The target is a cadherin domain of human Protocadherin Fat 4.

Target sequence: AQALYKVEINENTLTGTDIIQVFAADGDEGTNGQVRYGIVNGNTNQEFRIDSVTGAITVAKPLDREKTPTYHLTVQATDRGSTPRTDTSTVSIVLLDINDFVPVF

Starting antibody Fv, numbered sequentially along each chain: VH: QVQLVQSGAEVKKPGASVKVSCKASGYTFTNFSMHWVRQAPGQGLEWVGWILINSGRAFYAQKFRGRVTMTRDTSISTAYMELSRLRSDDTAVYYCARKNPYGSYTDMDYWGRGTLVTVSS VL: QAVLTQPPSVSGAPGQRVTISCTGSSSNIGAGDEVHWYQQLPGTAPKLLIYGDNKRPSGVPDRFSGSKSGTSASLAITGLQAEDEADYYCQSRDDDDGDLVFGGGTQLTVL

Here is the predicted structure of the unmutated complex.
């Protein structure tokens, strides 16, 4: 597991796009199993969503770099054991400017 | 438009393996997860697993854990499902299906036409 | 086991309203997991009909609607047409193992 994840995406990244996956270290890769993920801070306008089982983060709403150029999401992973344990990571998302080149004749 | 083109039908003996391919076009392949769902003749739908195309990490239904491997080759926009130690009750049509970009991770908007895998001795 | 239960068949006359139930448990629909619906015409792949409990993809007529309450979901079809004759599947996620789960399917017959 990582304490910090970093990703850069274009501000025009389409809704539904998978941008990064977080992983909590309990050893159950490839299963739908023992850990549940949630975004608990930094997602005020809900521009991103996390799948509770896989930890995959997707774009949930259109992005606007002028409004919010950078996000710092706090992601919580909760162990589903009888004595649940919780750990957190930070996902830093930087929006890149769209640089559309249009030739001028 | 979005198309998922699957490999052709396969006939296998018990104990063998099969690898089914699913070539995507009409969208950016790496943006969306791919699911695999099977349907035995005259039966309902059964989820096999999914692969996060971006990361290459796969998640398998508990029933298939240890027998299935899902991979992809992003250079040719193709997802793969390999099922090993085949049994006669693995006879089914195997579908690939794309994650719905307007939904959550659990819904599938475009489906391949399916690949019939027949396991007989 | 805790599999989504659908009636094996339903029928209706053209123009009528039919509903198809999908009964789950506290480990799936009752845990707040979304329900999706698929239509499968004979000999074809399934087609997404309803997602996120009650949302329609582009191109799906508004005579198809979904709802969810408690541990159950329902697909309603109004203005029934001959081309609606198909198998219908509900689908959710099981919170215990994280697997996606389908209902057993409902065969809709139009008079």
């Amino acid at each position: 597991a990582q304490a910090l994840y970093k990703v850069e995406i274009n501000e025009n990244t389409l809704t539904g796009t998978d941008i990064i996956q977080v992983f909590a270290a309990d050893g159950d890769e490839g299963t739908n199993g023992q850990v549940r993920y949630g975004i608990v801070n930094g997602n005020t306008n809900q521009e991103f969503r996390i799948d509770s089982v896989t930890g995959a983060i997707t774009v949930a709403k259109p992005l606007d770099r002028e409004k919010t150029p950078t996000y710092h999401l706090t992601v919580q992973a909760t162990d589903r054991g009888s004595t649940p344990r919780t750990d957190t990571s930070t996902v830093s998302i930087v929006l890149l400017d769209i640089n559309d080149f249009v030739p001028v004749f | 438009q979005v198309q998922l083109v699957q490999s052709g039908a396969e006939v296998k003996k018990p104990g063998a393996s099969v690898k089914v391919s699913c070539k995507a076009s009409g969208y950016t392949f790496t943006n969306f997860s791919m699911h695999w769902v099977r349907q035995a003749p005259g039966q309902g739908l059964e989820w096999v697993g999914w692969i996060l195309i971006n990361s290459g990490r796969a998640f398998y239904a508990q029933k298939f854990r240890g027998r299935v491997t899902m991979t992809r080759d992003t250079s040719i926009s193709t997802a793969y499902m390999e099922l090993s130690r085949l049994r006669s009750d693995d006879t089914a049509v195997y579908y690939c299906a794309r994650k719905n970009p307007y939904g959550s991770y659990t819904d599938m908007d475009y489906w391949g036409r399916g690949t019939l895998v027949t396991v007989s001795s | 086991q805790a599999v989504l239960t659908q009636p094996p068949s339903v029928s209706g006359a053209p123009g009528q309203r039919v509903t198809i139930s999908c009964t789950g448990s506290s480990s799936n629909i009752g845990a707040g997991d979304e329900v999706h619906w698929y239509q499968q015409l004979p000999g074809t792949a399934p087609k997404l009909l309803i997602y996120g409990d009650n949302k329609r993809p582009s191109g799906v007529p508004d005579r198809f609607s979904g709802s969810k309450s408690g541990t159950s979901a329902s697909l309603a079809i109004t203005g029934l047409q001959a081309e609606d004759e198909a198998d219908y599947y509900c689908q959710s996620r099981d919170d215990d193992d994280g697997d996606l789960v389908f209902g057993g399917g409902t065969q809709l017959t139009v008079l």

All structures, and all judgments of whether an edit strengthens, weakens or preserves binding, are computed rather than measured.

Trial 1 pairs heavy F32V with heavy Y105H and underperforms the starting design in silico. In CDR-H3, Tyr105 hydrogen-bonds to target Asp18 and lies against Asp51, Ala56 and Thr58; histidine gives up Asp18 and Ala56 and bonds to target Arg49. In CDR-H1, valine only grazes target Gly16, where phenylalanine rested. Neither edit can be blamed alone.

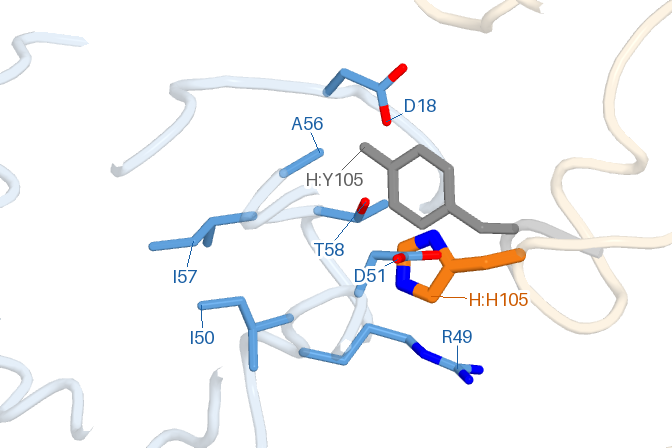
Heavy Y105H, with the old side chain gray, the new one orange and target residues blue, including Asp18, Arg49, Asp51 and Thr58. The close-ups each come from a single predicted structure, whose polar contacts are dashed; a bond that most other predictions lack is treated as absent in the text.

Trial 2, light R93V, ranks far lower. Arg93 in CDR-L3 forms a salt bridge with target Asp51 and leans on Val53. With valine, the complex cannot be modelled reliably. A short, uncharged side chain cannot replace that ion pair, which may explain the drop.

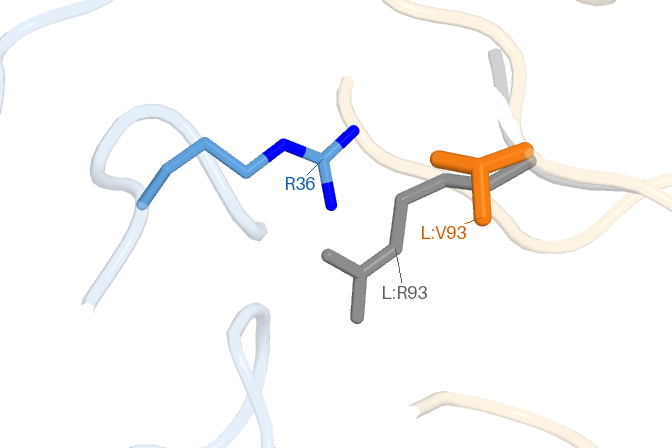
Light R93V near target Arg36, with the old binder laid onto the new pose.

Trial 3 combines heavy N31M and F59Q and is predicted to destabilize the complex severely. Heavy Asn31 contacts target Thr17 and pairs its backbone with that of Asp18, while heavy Phe59 covers target Asn32 and Thr54. The variant has no dependable placement, so the cause is unresolved. The starting design remains the incumbent.

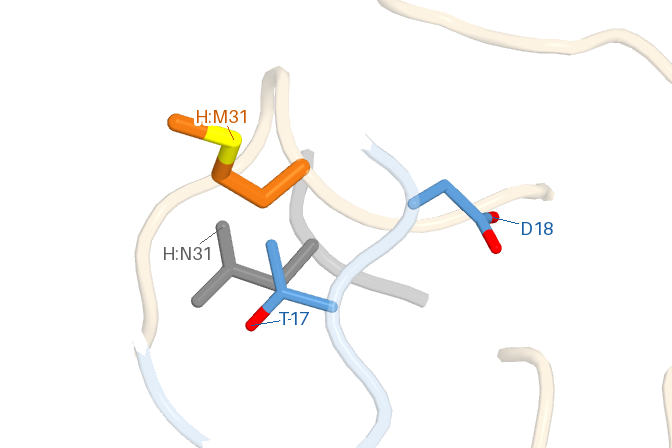
Heavy N31M beside target Thr17 and Asp18.

Trial 4, heavy Y105S, outperforms the incumbent in silico and replaces it. Serine loses the tyrosine's packing and its hydrogen bond to target Asp18, only brushing Arg49 and Thr58. Heavy Phe32 gains contact with target Thr17, but heavy Lys99 approaches the like charge of target Arg49. These contacts do not explain the gain; perhaps the large ring crowded this surface.

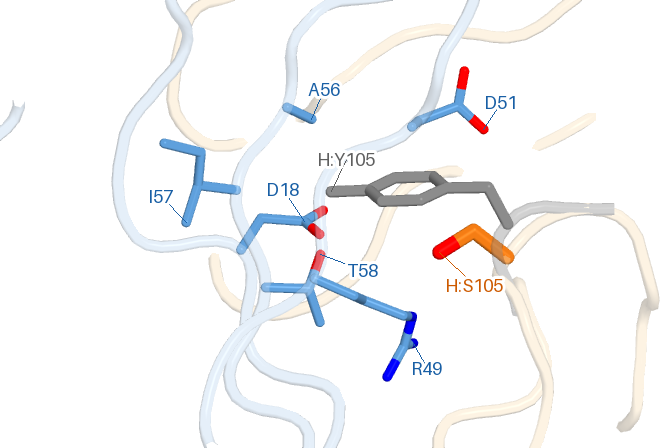
Heavy Y105S among target Asp18, Arg49, Asp51 and Thr58.

Trial 5, heavy R57Y, ranks slightly higher and is carried forward. In CDR-H2, arginine lies against target Gln21 and Phe23, whereas tyrosine keeps only Gln21. No new contact accounts for the small advantage.

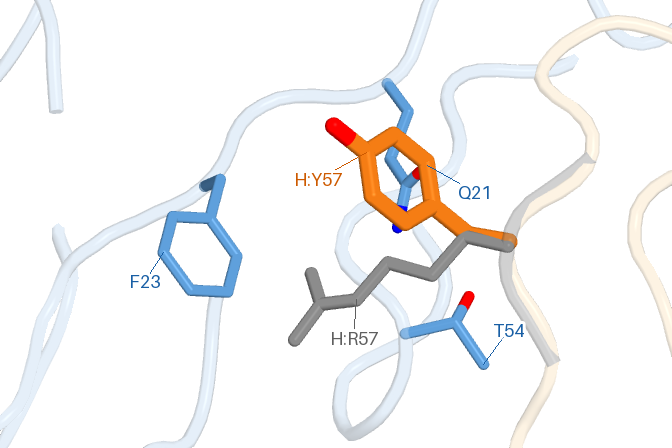
Heavy R57Y with target Gln21, Phe23 and Thr54.

Trial 6, heavy F32L, leaves the modelled interaction about as strong, and the incumbent stays. The ring's packing against target Gly16 and Thr17 gives way to faint contact with Gly16 and Asp18. Heavy Ser105 gains a hydrogen bond to target Asp51, while heavy Leu52 and Phe59 leave target Thr54, so gains and losses may cancel.

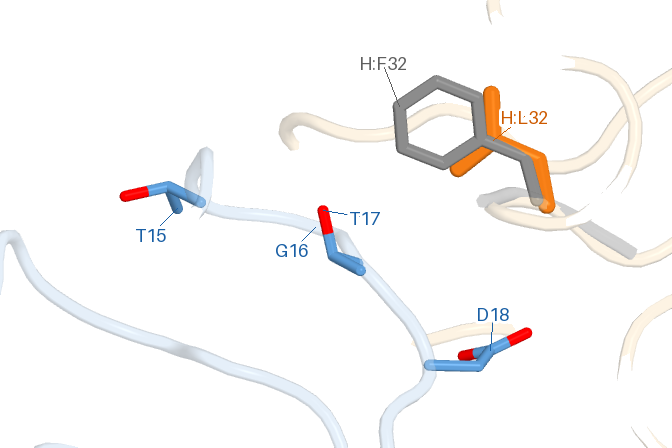
Heavy F32L along target Thr15 through Asp18.

Trial 7 joins heavy F32Y with heavy W50Q, is predicted to stabilize the complex, and becomes the incumbent. Tyrosine meets target Gly16 and Thr17 as phenylalanine did. In CDR-H2, the bulky Trp50 covered target Asp51 and Thr54, whereas glutamine just reaches Thr54. Heavy Ser105 now nestles against target Asp51 and hydrogen-bonds to it. Removing the indole may give that carboxylate more suitable polar surroundings, though this trial alone cannot separate the edits.

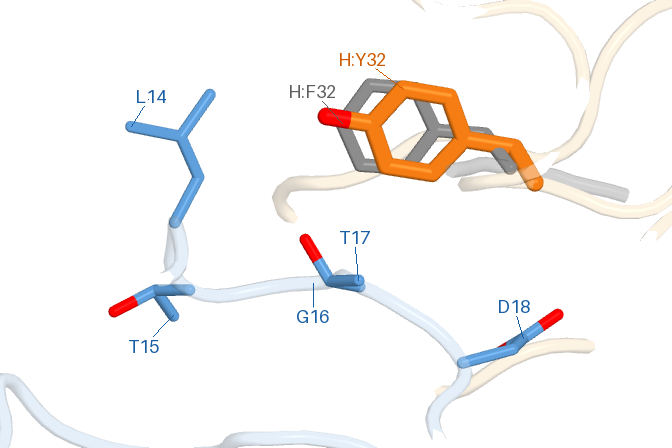
Heavy F32Y along target Leu14 through Asp18.

Trial 8, heavy G103Q, is expected to hurt badly. The backbone of Gly103 in CDR-H3 hydrogen-bonds to target Arg49, and with glutamine no trustworthy binding arrangement emerges. The loop may need glycine's small size or its unusual backbone freedom.

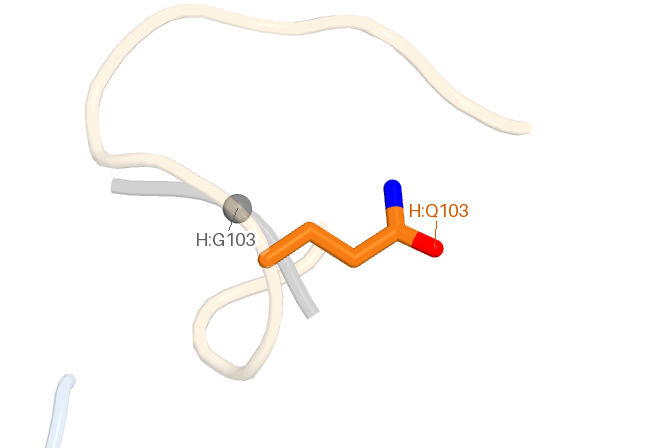
Heavy G103Q, with the old binder laid onto the new pose and no target residue close enough to draw.

Trial 9 introduces heavy A58Y and P101N, and the modelled interaction gets much weaker. Heavy Ala58 has no lasting contact, but tyrosine reaches target Asp28 and Glu29, bonding to the Asp28 backbone. Heavy Pro101 skims target Thr15 and Gly16, while asparagine bonds to the Gly16 backbone. However, heavy Asn31 and Ser55 lose their hydrogen bonds to target Asp18 and Gln21, respectively. The new contacts seem to come at the expense of established ones, and losing proline may also loosen CDR-H3.

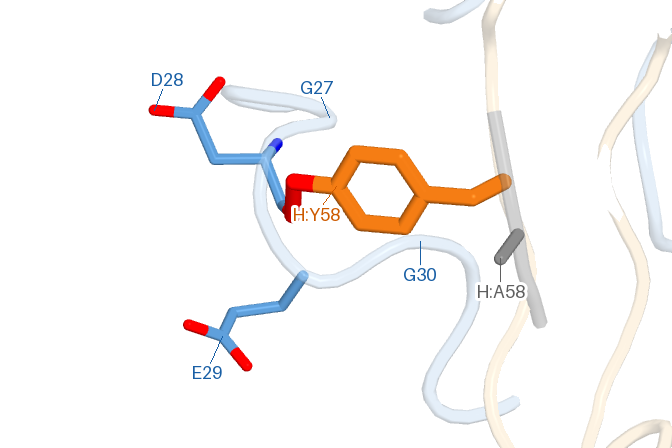
Heavy A58Y beside target Gly27 through Gly30.

Trial 10, heavy L52H with heavy Y57N, ranks lower. Leucine sits against target Gln21 and Ala56; histidine exchanges Ala56 for Asp18. Asparagine hydrogen-bonds to target Gln21, which the incumbent's tyrosine hardly reaches. Added polar bonds may not repay the lost nonpolar contact, but neither edit is isolated.

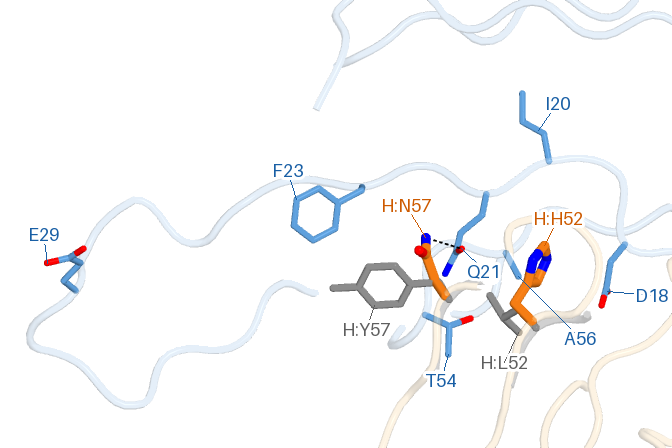
Heavy L52H and Y57N with target Asp18, Gln21, Phe23 and Ala56.

Trial 11, heavy S105N with light D97T, ranks level with the incumbent and is not kept. Asparagine trades serine's hydrogen bond to target Asp51 for one to Arg49. Light Asp97 only grazes target Arg36, while Thr97 and neighboring light Gly98 make backbone hydrogen bonds to target Asn32. This alternative polar network appears to serve about as well.

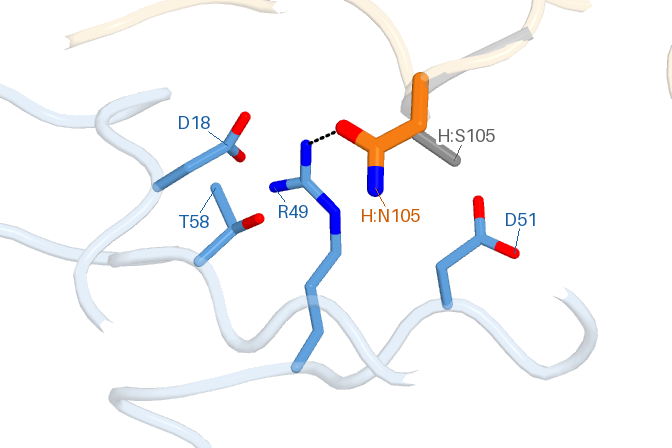
Heavy S105N among target Asp18, Arg49, Asp51 and Thr58.

Trial 12, the reversion heavy Y32F, makes little difference in silico, so tyrosine stays. Phenylalanine keeps contact with target Gly16 but not Thr17. The hydroxyl seems dispensable, which points to heavy W50Q as the likely source of the gain in trial 7.

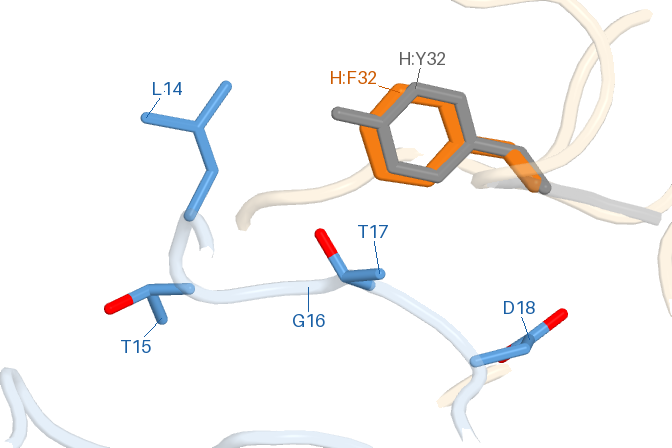
Heavy Y32F beside target Leu14 through Asp18.

Trial 13, heavy S104E, is expected neither to help nor to hurt and is set aside. Glutamate turns a marginal contact with target Arg49 into a salt bridge. Meanwhile, heavy Gly103 loses its bond to that arginine, and heavy Lys99 loses its bonds to target Gly16 and Asp18. The new ion pair may simply offset what it displaces.

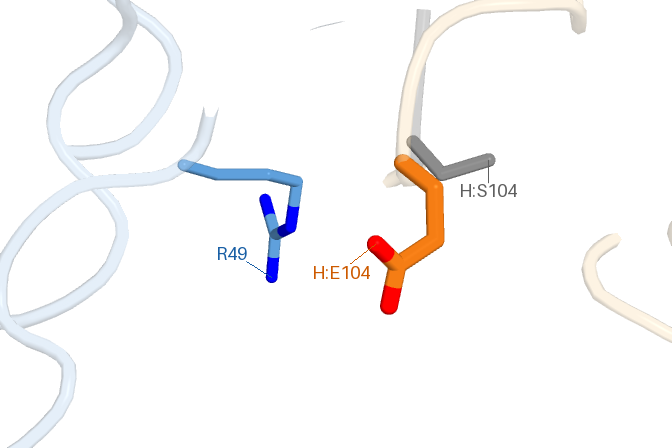
Heavy S104E with target Arg49.

Trial 14 combines heavy T30K and Y32L and ranks about even, leaving the incumbent in place. Lysine drops threonine's faint contact with target Asp18, and leucine gives up the ring's close fit against target Gly16 and Thr17. New hydrogen bonds, including heavy Asn31 to target Thr17, may balance the lost salt bridge between light Asp96 and target Arg80.

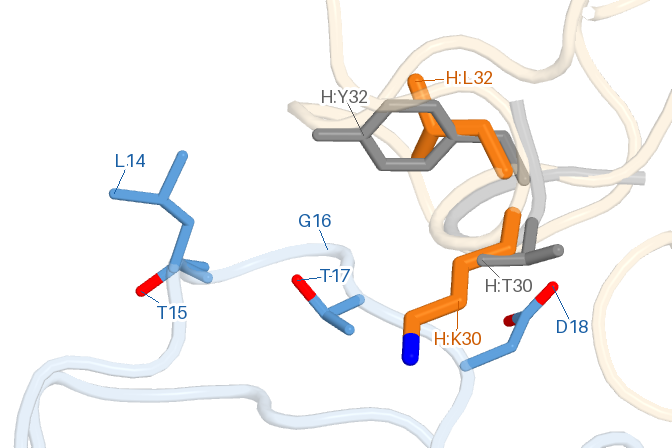
Heavy Y32L and T30K along target Leu14 through Asp18.

Trial 15, heavy Y32I, roughly preserves predicted binding and is not adopted. Like leucine, isoleucine replaces the ring's packing with glancing contact at target Gly16 and Asp18. Heavy Asn31 and Ser33 gain hydrogen bonds to the same target loop, possibly compensating.

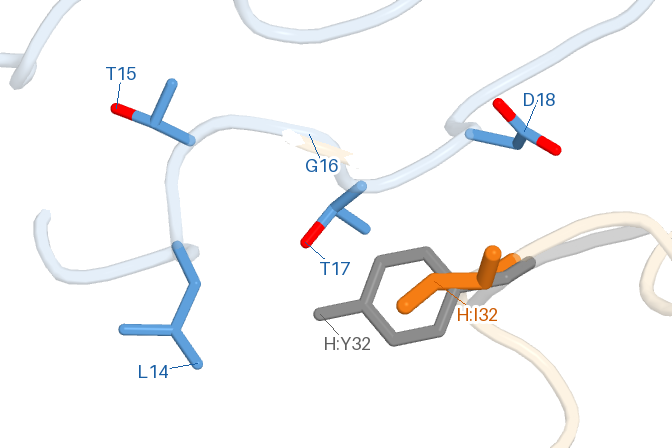
Heavy Y32I near target Leu14 through Asp18.

Trial 16, heavy N31R, roughly matches the incumbent in silico and does not replace it. Arginine retains the contact with target Thr17 and the backbone pairing with Asp18, and also reaches Leu14. A bond between backbones needs no particular side chain, which may explain the tolerance, though methionine remains in doubt after trial 3.

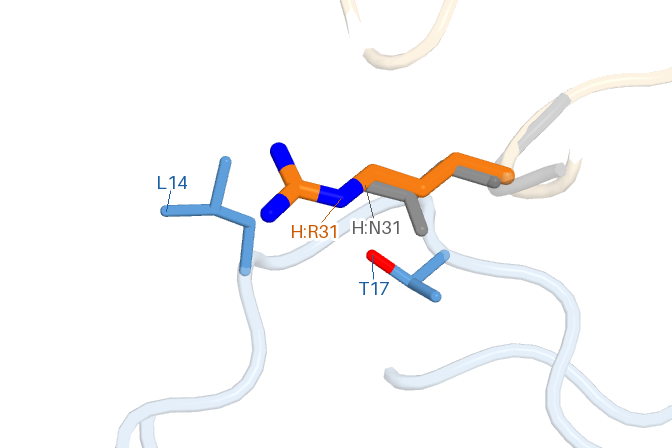
Heavy N31R with target Leu14 and Thr17.

The best design overall comes from trial 7. It carries heavy F32Y, W50Q, R57Y and Y105S with an unchanged light chain, ranks far higher than the start, and has a confidently predicted interface.

Final design: VH: QVQLVQSGAEVKKPGASVKVSCKASGYTFTNYSMHWVRQAPGQGLEWVGQILINSGYAFYAQKFRGRVTMTRDTSISTAYMELSRLRSDDTAVYYCARKNPYGSSTDMDYWGRGTLVTVSS VL: QAVLTQPPSVSGAPGQRVTISCTGSSSNIGAGDEVHWYQQLPGTAPKLLIYGDNKRPSGVPDRFSGSKSGTSASLAITGLQAEDEADYYCQSRDDDDGDLVFGGGTQLTVL

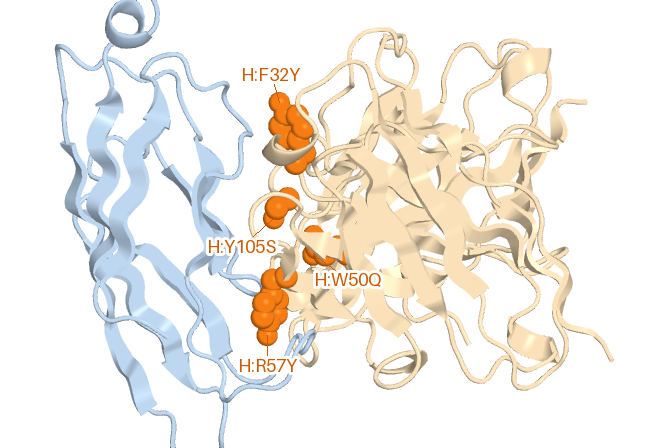
The whole final complex, with the target pale blue, the binder pale orange and the side chains changed by heavy F32Y, W50Q, R57Y and Y105S as orange spheres.

The predictions favor a binder that meets target Asp51 with a positive charge and modest polar neighbors. Light Arg93 supplies the salt bridge, while serine at heavy 105 and probably glutamine at heavy 50 do better than large aromatics. Heavy 103 is best left as glycine, with its backbone bonded to target Arg49.

Around this center, the modelled interface pairs heavy Lys99 with target Asp18, light Asp96 with target Arg80, and the backbone of light Asp95 with target Arg36. Nonpolar heavy Leu52 and Phe59 cover target Ala56 and Thr54, and heavy Ser55 hydrogen-bonds to target Gln21, though none of these positions is tested alone. Tyrosine is slightly preferred to arginine at heavy 57. CDR-H1 is more forgiving, accepting asparagine or arginine at 31 and phenylalanine, tyrosine, leucine or isoleucine at 32.

The predictions disfavor valine at light 93, glutamine at heavy 103, and the heavy pairs N31M with F59Q, A58Y with P101N and, less severely, F32V with Y105H and L52H with Y57N. They give no reason to add a hydrogen bond or salt bridge at the cost of those already in place.